Scientist: The target is an ACT domain-containing protein from Streptomyces: MVDGTDSPTRLAGCCTPVPPDEVVGIVIRGGAVTVHRQECPAVARMREIGRAPVAARWRDEDGGGDTAGCRVTLVAESFGRPRLLADLTEAIATADAAIVSATVEPPSEQRVRHTYTLQLPDAAGLPALMRAMREVAGVYDVSRAQHPAATG

The starting minibinder is: GPSYKIEFHPGMNPPFAIRAIAMMETQVLPGAPDKTDEELRRSVEDAKREFRRRIEGLPEEERRAMEELMEQVMKVLIANAEEMRRAKRAQ

The two are predicted to dock like this:
């Protein structure tokens, strides 16, 4: 998981890093290290208070070897339209991802936000999946969620 | 704000579920800003009836999963349609 330390490591729940994200470690109470994406707001806050993150990287078997599937949470923002939900779910399925659930917020000013919890066979497929979702008509942003969805 | 969850059970056939979602979307959302309450209610009831017809021949476990999907998706579609109607009235 993380090189550069002997301490126990865990993946952060706030930014859900997956290979090959650029990652850093934040040392927590007790000496354990929580692995975050480099761009995670928690990392920025640690730097603001003068605490440097520790170096972290993925092990070879994490990023290039036999992997169990990974779970990701993606946020799609779109103009609302008929067939939007069907078209997004089709794009996700065509990109070889299984949809576990979707959370939909009511439209505001003709814009909708969908949060998808997805199962991928391999984290290497994540860029292609996000690209496919961005190509759905009306969708103007697809991003990784920074926090796990509430209750789900 | 409120949010609506849609769960995709492993027993569903994804292409079939996607086509059923498309059917519901295309019956409820087109013209929603101009629909009366009665027209919207009728669109919803018609979409539910058609959905149930499509799943009638499925095995019981799959049919139950698909009915749950229908109810969850319909909540989303009704909320979208009502927001479209509300936004038009505020103009």

All structures and effects on binding here are computed, so they are presumably sensible estimates, but none is a measurement.

What happens with glutamate in place of the binder's Lys5, on its strand, and phenylalanine in place of both Glu25 in helix 1 and Val73 in helix 3?

Colleague: This mutant is predicted to be very harmful, so the starting design remains the baseline. Glu25 originally hydrogen-bonds to the target backbone from Arg83 through Ala86, Val73 rests against target Leu85, and Lys5 only grazes the target. The mutant has no reliable placement. Losing those hydrogen bonds is a plausible cause, but the replacements cannot be judged separately.

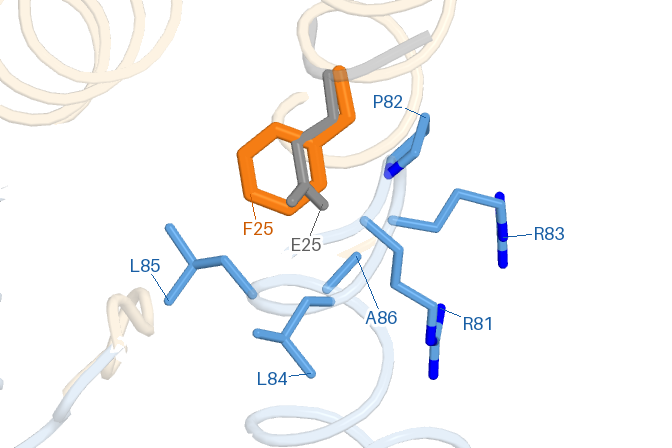
Phenylalanine in place of Glu25, overlaid on the earlier pose near target Arg83 to Ala86, with the old side chain gray, the new orange and target residues blue. Each close-up shows one of several predicted models, with close polar atoms joined by dashes; a bond that most other predictions lack is treated as absent in the text.

Scientist: What about histidine in place of Asn80, in the binder's helix 3?

Colleague: It is predicted to be harmless but no help, and is not kept. Histidine preserves the contact with target Pro107 and also reaches target Gly80, without evident benefit.

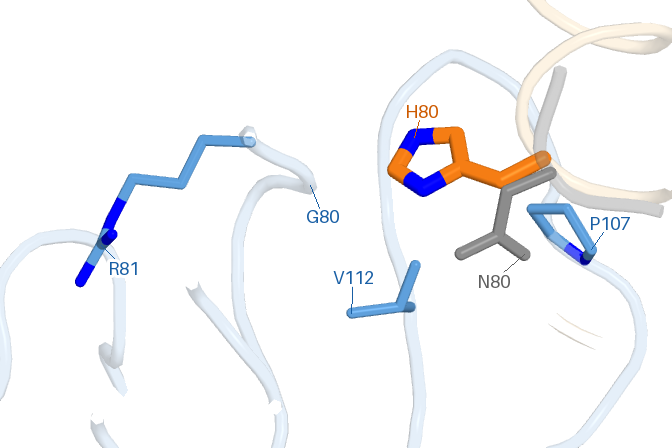
Histidine in place of Asn80, near target Gly80 and Pro107.

Scientist: And lysine in place of Asn80?

Colleague: That is expected to hurt. Lysine meets target Pro106 instead of Pro107, and the binder shifts. Some new contacts form, but its Glu25 loses the hydrogen bond to target Arg83, which may contribute.

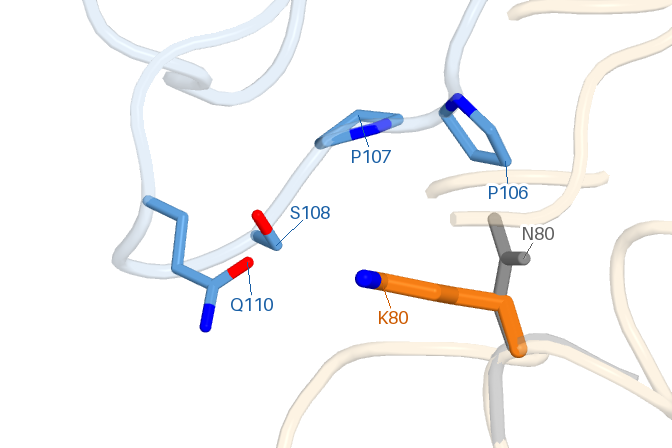
Lysine in place of Asn80, near target Pro106 and Pro107, with the old binder overlaid on the new pose.

Scientist: How does methionine in place of Ile18, in the binder's helix 1, fare?

Colleague: It is predicted to diminish binding sharply. Isoleucine lies against Ala86, Thr89 and Glu90 on the target's helix. Methionine trades Ala86 for Ala93, and its longer, flexible chain may fit less snugly.

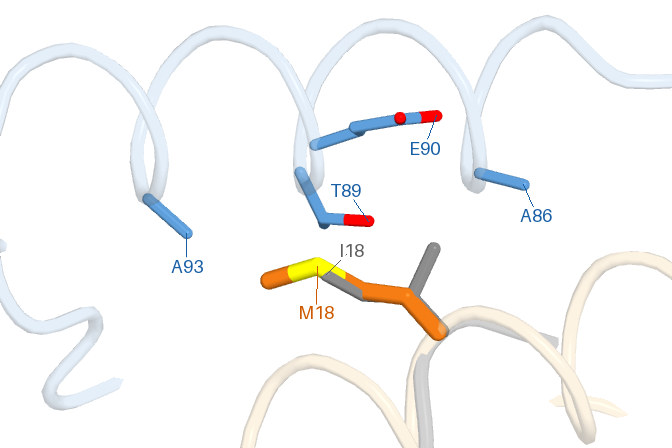
Methionine in place of Ile18, near target Ala86, Thr89, Glu90 and Ala93.

Scientist: What does glutamine in place of the binder's Glu25 do?

Colleague: It is expected to hurt badly. Glutamine touches target Pro82 and Arg83, but the backbone hydrogen bonds vanish. Backbone NH groups exposed at the start of a helix welcome a negative charge, so this site probably needs a carboxylate, which the neutral amide cannot match.

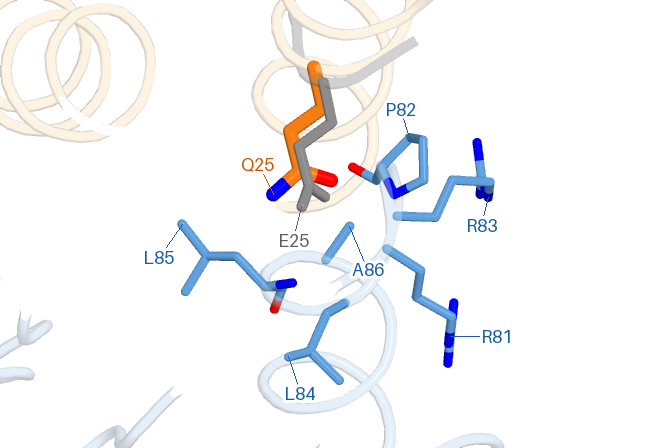
Glutamine in place of Glu25, near target Pro82 to Ala86.

Scientist: Suppose the binder has leucine in place of Tyr4 and threonine in place of Ile6, both on its strand, plus threonine in place of Glu25?

Colleague: The combination is predicted to be very harmful. Tyr4 and Ile6 originally pair through their backbones with target Val104 and Ala102, whereas the mutant finds no trustworthy position. Short, neutral threonine probably cannot do Glu25's job, though the strand replacements may also matter.

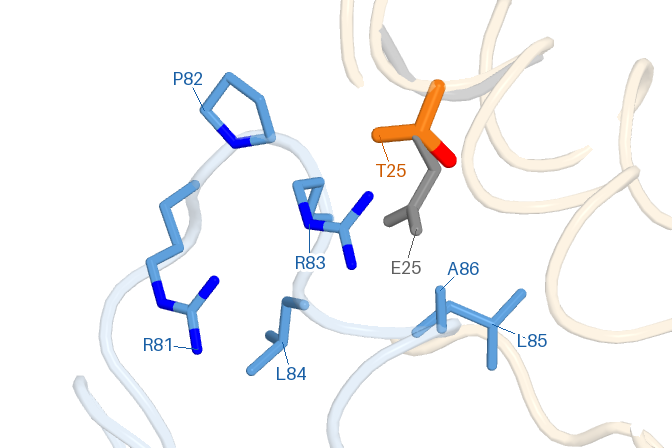
Threonine in place of Glu25, overlaid on the earlier pose near target Arg83 to Ala86.

Scientist: And leucine in place of the binder's Ile18?

Colleague: This is predicted to diminish binding greatly. Leucine retains only target Thr89, and the binder's Phe8 stops nestling against target Val100. Since methionine also loses target Ala86, isoleucine's branching near the backbone may be what suits this surface.

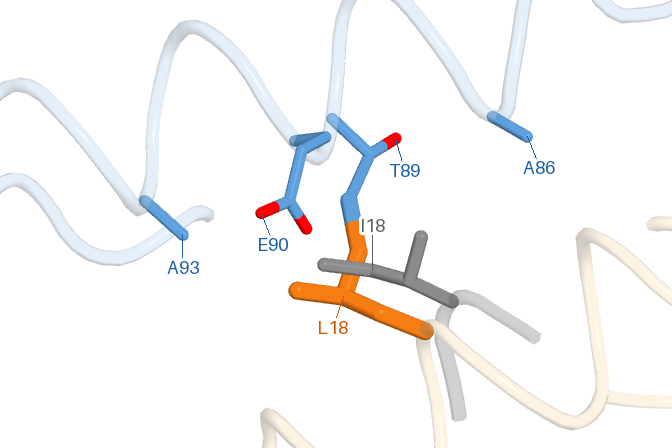
Leucine in place of Ile18, near target Ala86, Thr89 and Glu90.

Scientist: What of phenylalanine in place of Leu29, further along the binder's helix 1?

Colleague: It is expected to hurt a great deal. Both side chains touch Pro82 in a target loop, so the contacts do not explain the loss.

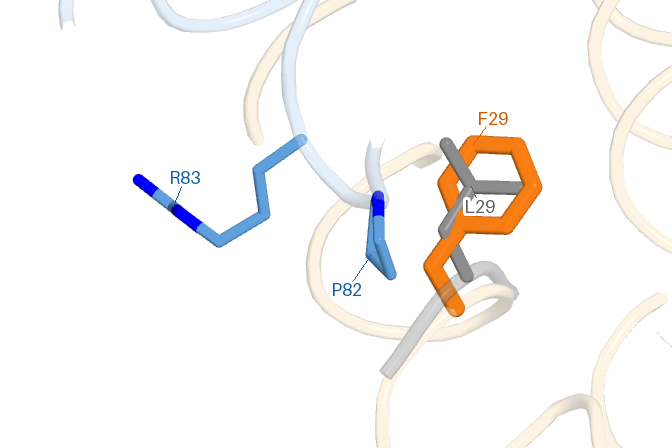
Phenylalanine in place of Leu29, near target Pro82 and Arg83, with the old binder overlaid on the new pose.

Scientist: In the same helix, how about isoleucine in place of Ala22?

Colleague: That is predicted to be severely harmful. Alanine just brushes target Arg83 and Ala86, and with isoleucine no dependable binding arrangement emerges. There may be room only for a small side chain.

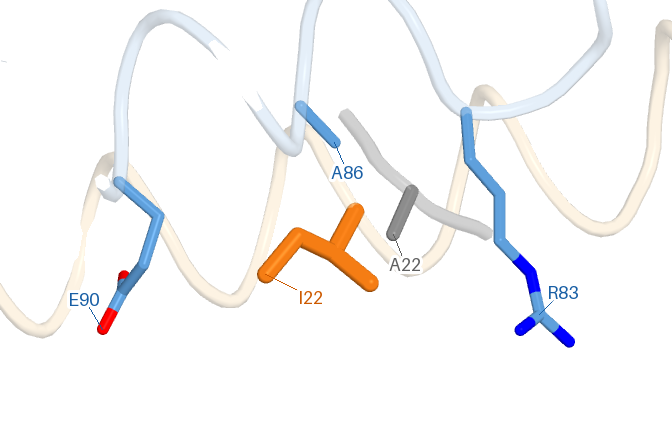
Isoleucine in place of Ala22, near target Arg83, Ala86 and Glu90.

Scientist: What follows from arginine in place of Phe8, on the binder's strand?

Colleague: Binding is predicted to diminish steeply. The backbone hydrogen bond to target Val100 survives, but the ring's packing against Ile99 and Val100 is gone, and new contacts elsewhere do not compensate. A charged side chain seems ill suited to this nonpolar patch.

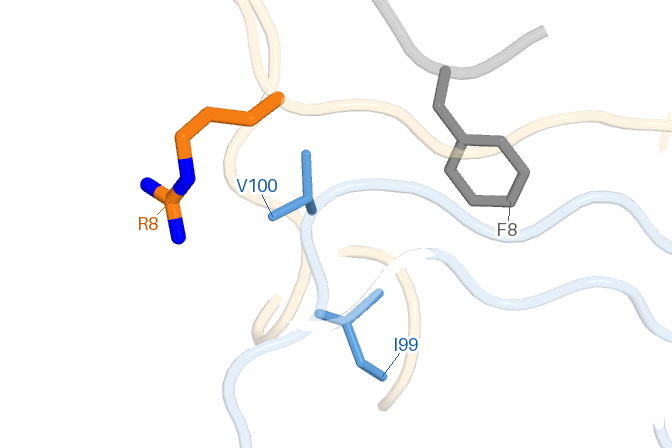
Arginine in place of Phe8, near target Ile99 and Val100, with the old binder overlaid on the new pose.

Scientist: And isoleucine in place of the binder's Leu29?

Colleague: It is predicted to be harmful, leaving the starting design as the baseline. Contact with target Pro82 persists, as with phenylalanine, so a preference for leucine's shape is only an inference.

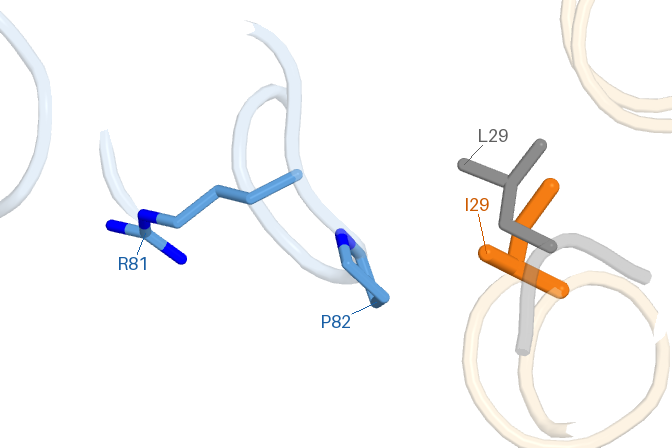
Isoleucine in place of Leu29, near target Arg81 and Pro82.

Scientist: What about arginine in place of Lys5, on the binder's strand?

Colleague: This is predicted to boost binding, and it becomes the baseline. Lysine only skims target Ser101 to Thr103, whereas arginine hydrogen-bonds to Ser101. Its longer reach and broad guanidinium group may make that bond easier.

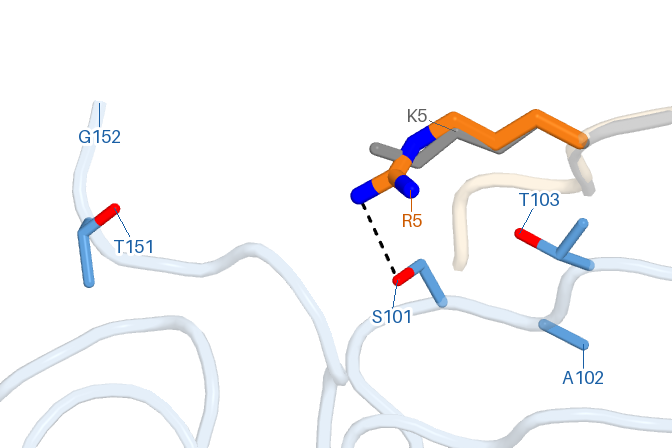
Arginine in place of Lys5, near target Ser101 to Thr103.

Scientist: Next to it, how does valine in place of Tyr4 fare?

Colleague: It is expected to help, and joins Arg5 in the baseline. Backbone pairing with target Val104 holds, although contact with Pro106 goes. Elsewhere, the binder's Pro2 and Asn80 lose contacts, while its Glu83 gains a hydrogen bond to the backbone of target Glu109. That bond, or valine's preference for strands, may explain the gain.

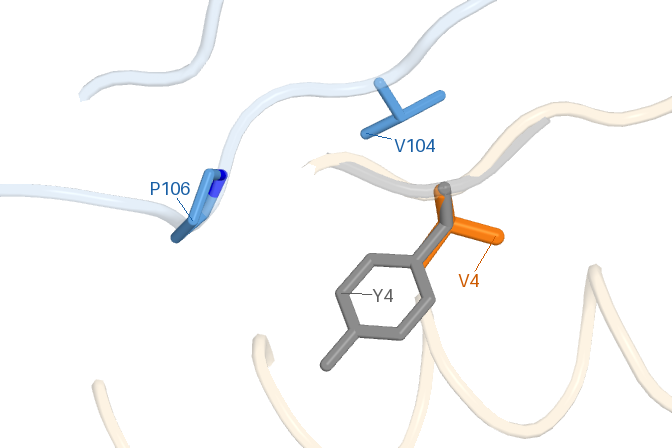
Valine in place of Tyr4, near target Val104 and Pro106.

Scientist: Suppose the binder takes aspartate in place of Asn13 in a loop, glutamine in place of Pro14 in helix 1, and valine in place of Ala87 in helix 3?

Colleague: Together they are predicted to be helpful, and all enter the baseline. Position 13 has no lasting target contact before or after. Unlike proline, Gln14 leans on target Ile99 and hydrogen-bonds to its backbone. Val87 settles against target Gln110, which alanine hardly reaches, while binder Thr26 loses touch with target Arg83. Either new contact could help, but no single replacement can take the credit.

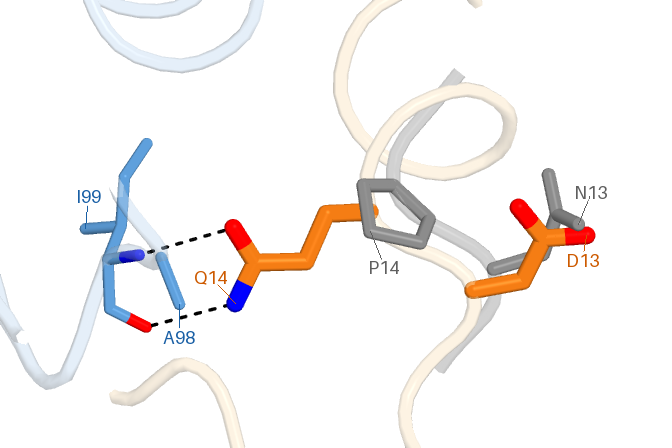
Glutamine in place of Pro14 and aspartate in place of Asn13, near target Ala98 and Ile99.

Scientist: What about proline in place of the binder's Ser3 in a loop, leucine in place of Phe16 in helix 1, and aspartate in place of Glu60 in helix 3?

Colleague: The mutant is predicted to be harmless, with no real gain, so the baseline stands. Pro3 rests on target Glu105, which serine only grazes. Positions 16 and 60 make no persistent target contact either way.

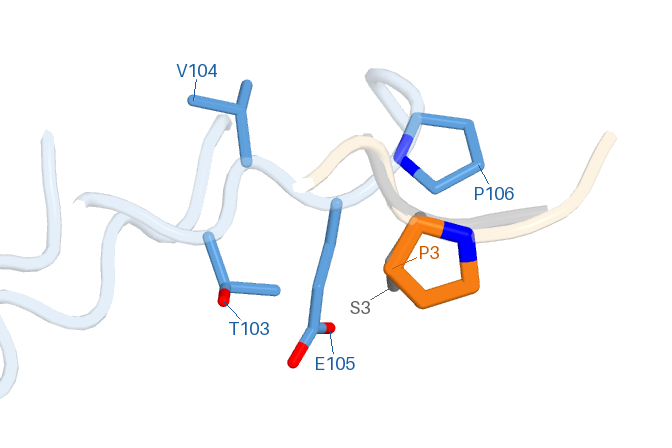
Proline in place of Ser3, near target Thr103 to Pro106.

Scientist: And threonine in place of the binder's Val87?

Colleague: It is expected neither to help nor to hurt, and valine stays. The similarly shaped side chains both meet target Gln110, suggesting that this spot tolerates a hydroxyl.

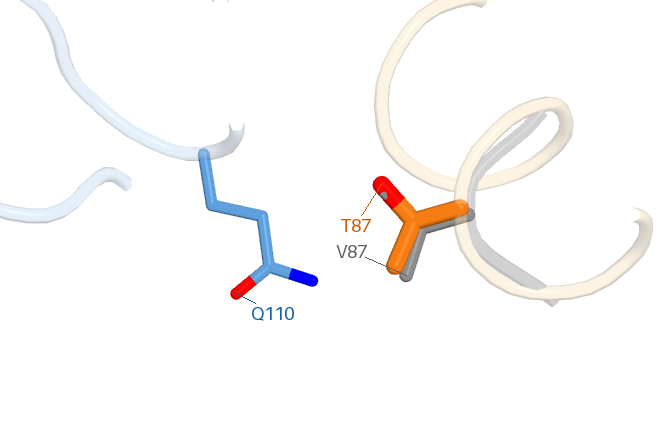
Threonine in place of Val87, near target Gln110.

Scientist: Which design is best overall?

Colleague: The one carrying Val4, Arg5, Asp13, Gln14 and Val87, which is predicted to bind far better than the start, with a confidently modelled interface: GPSVRIEFHPGMDQPFAIRAIAMMETQVLPGAPDKTDEELRRSVEDAKREFRRRIEGLPEEERRAMEELMEQVMKVLIANAEEMRRVKRAQ

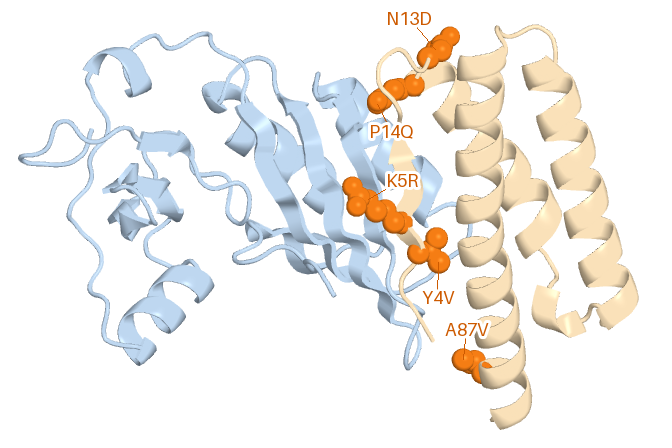
The final complex, with the target pale blue, the binder pale orange and side chains that differ from the start as orange spheres.

Scientist: So what does this target want from a binder?

Colleague: The predictions favor a strand whose positions 4, 6 and 8 pair with the backbone of target Val104, Ala102 and Val100. They prefer valine at 4, phenylalanine at 8 and arginine at 5, although arginine's bond to target Ser101 is not a steady feature of the final model.

In the binder's helix 1, they favor glutamate at 25 to cap the target's helix, with nonpolar Ile18 and Ile21 along that helix and Leu29 against target Pro82. Gln14, favored only as part of a group, adds a hydrogen bond to target Ile99. In helix 3, Val73 and Val76 cover target Leu85 and Val104, Glu83 bonds to the backbone of target Glu109 and Gln110, and valine or threonine serves at 87.

They argue against removing the binder's carboxylate at 25, adding bulk at 22, or putting arginine at 8 or lysine at 80. Even the conservative nonpolar replacements tried at 18 and 29 are expected to hurt.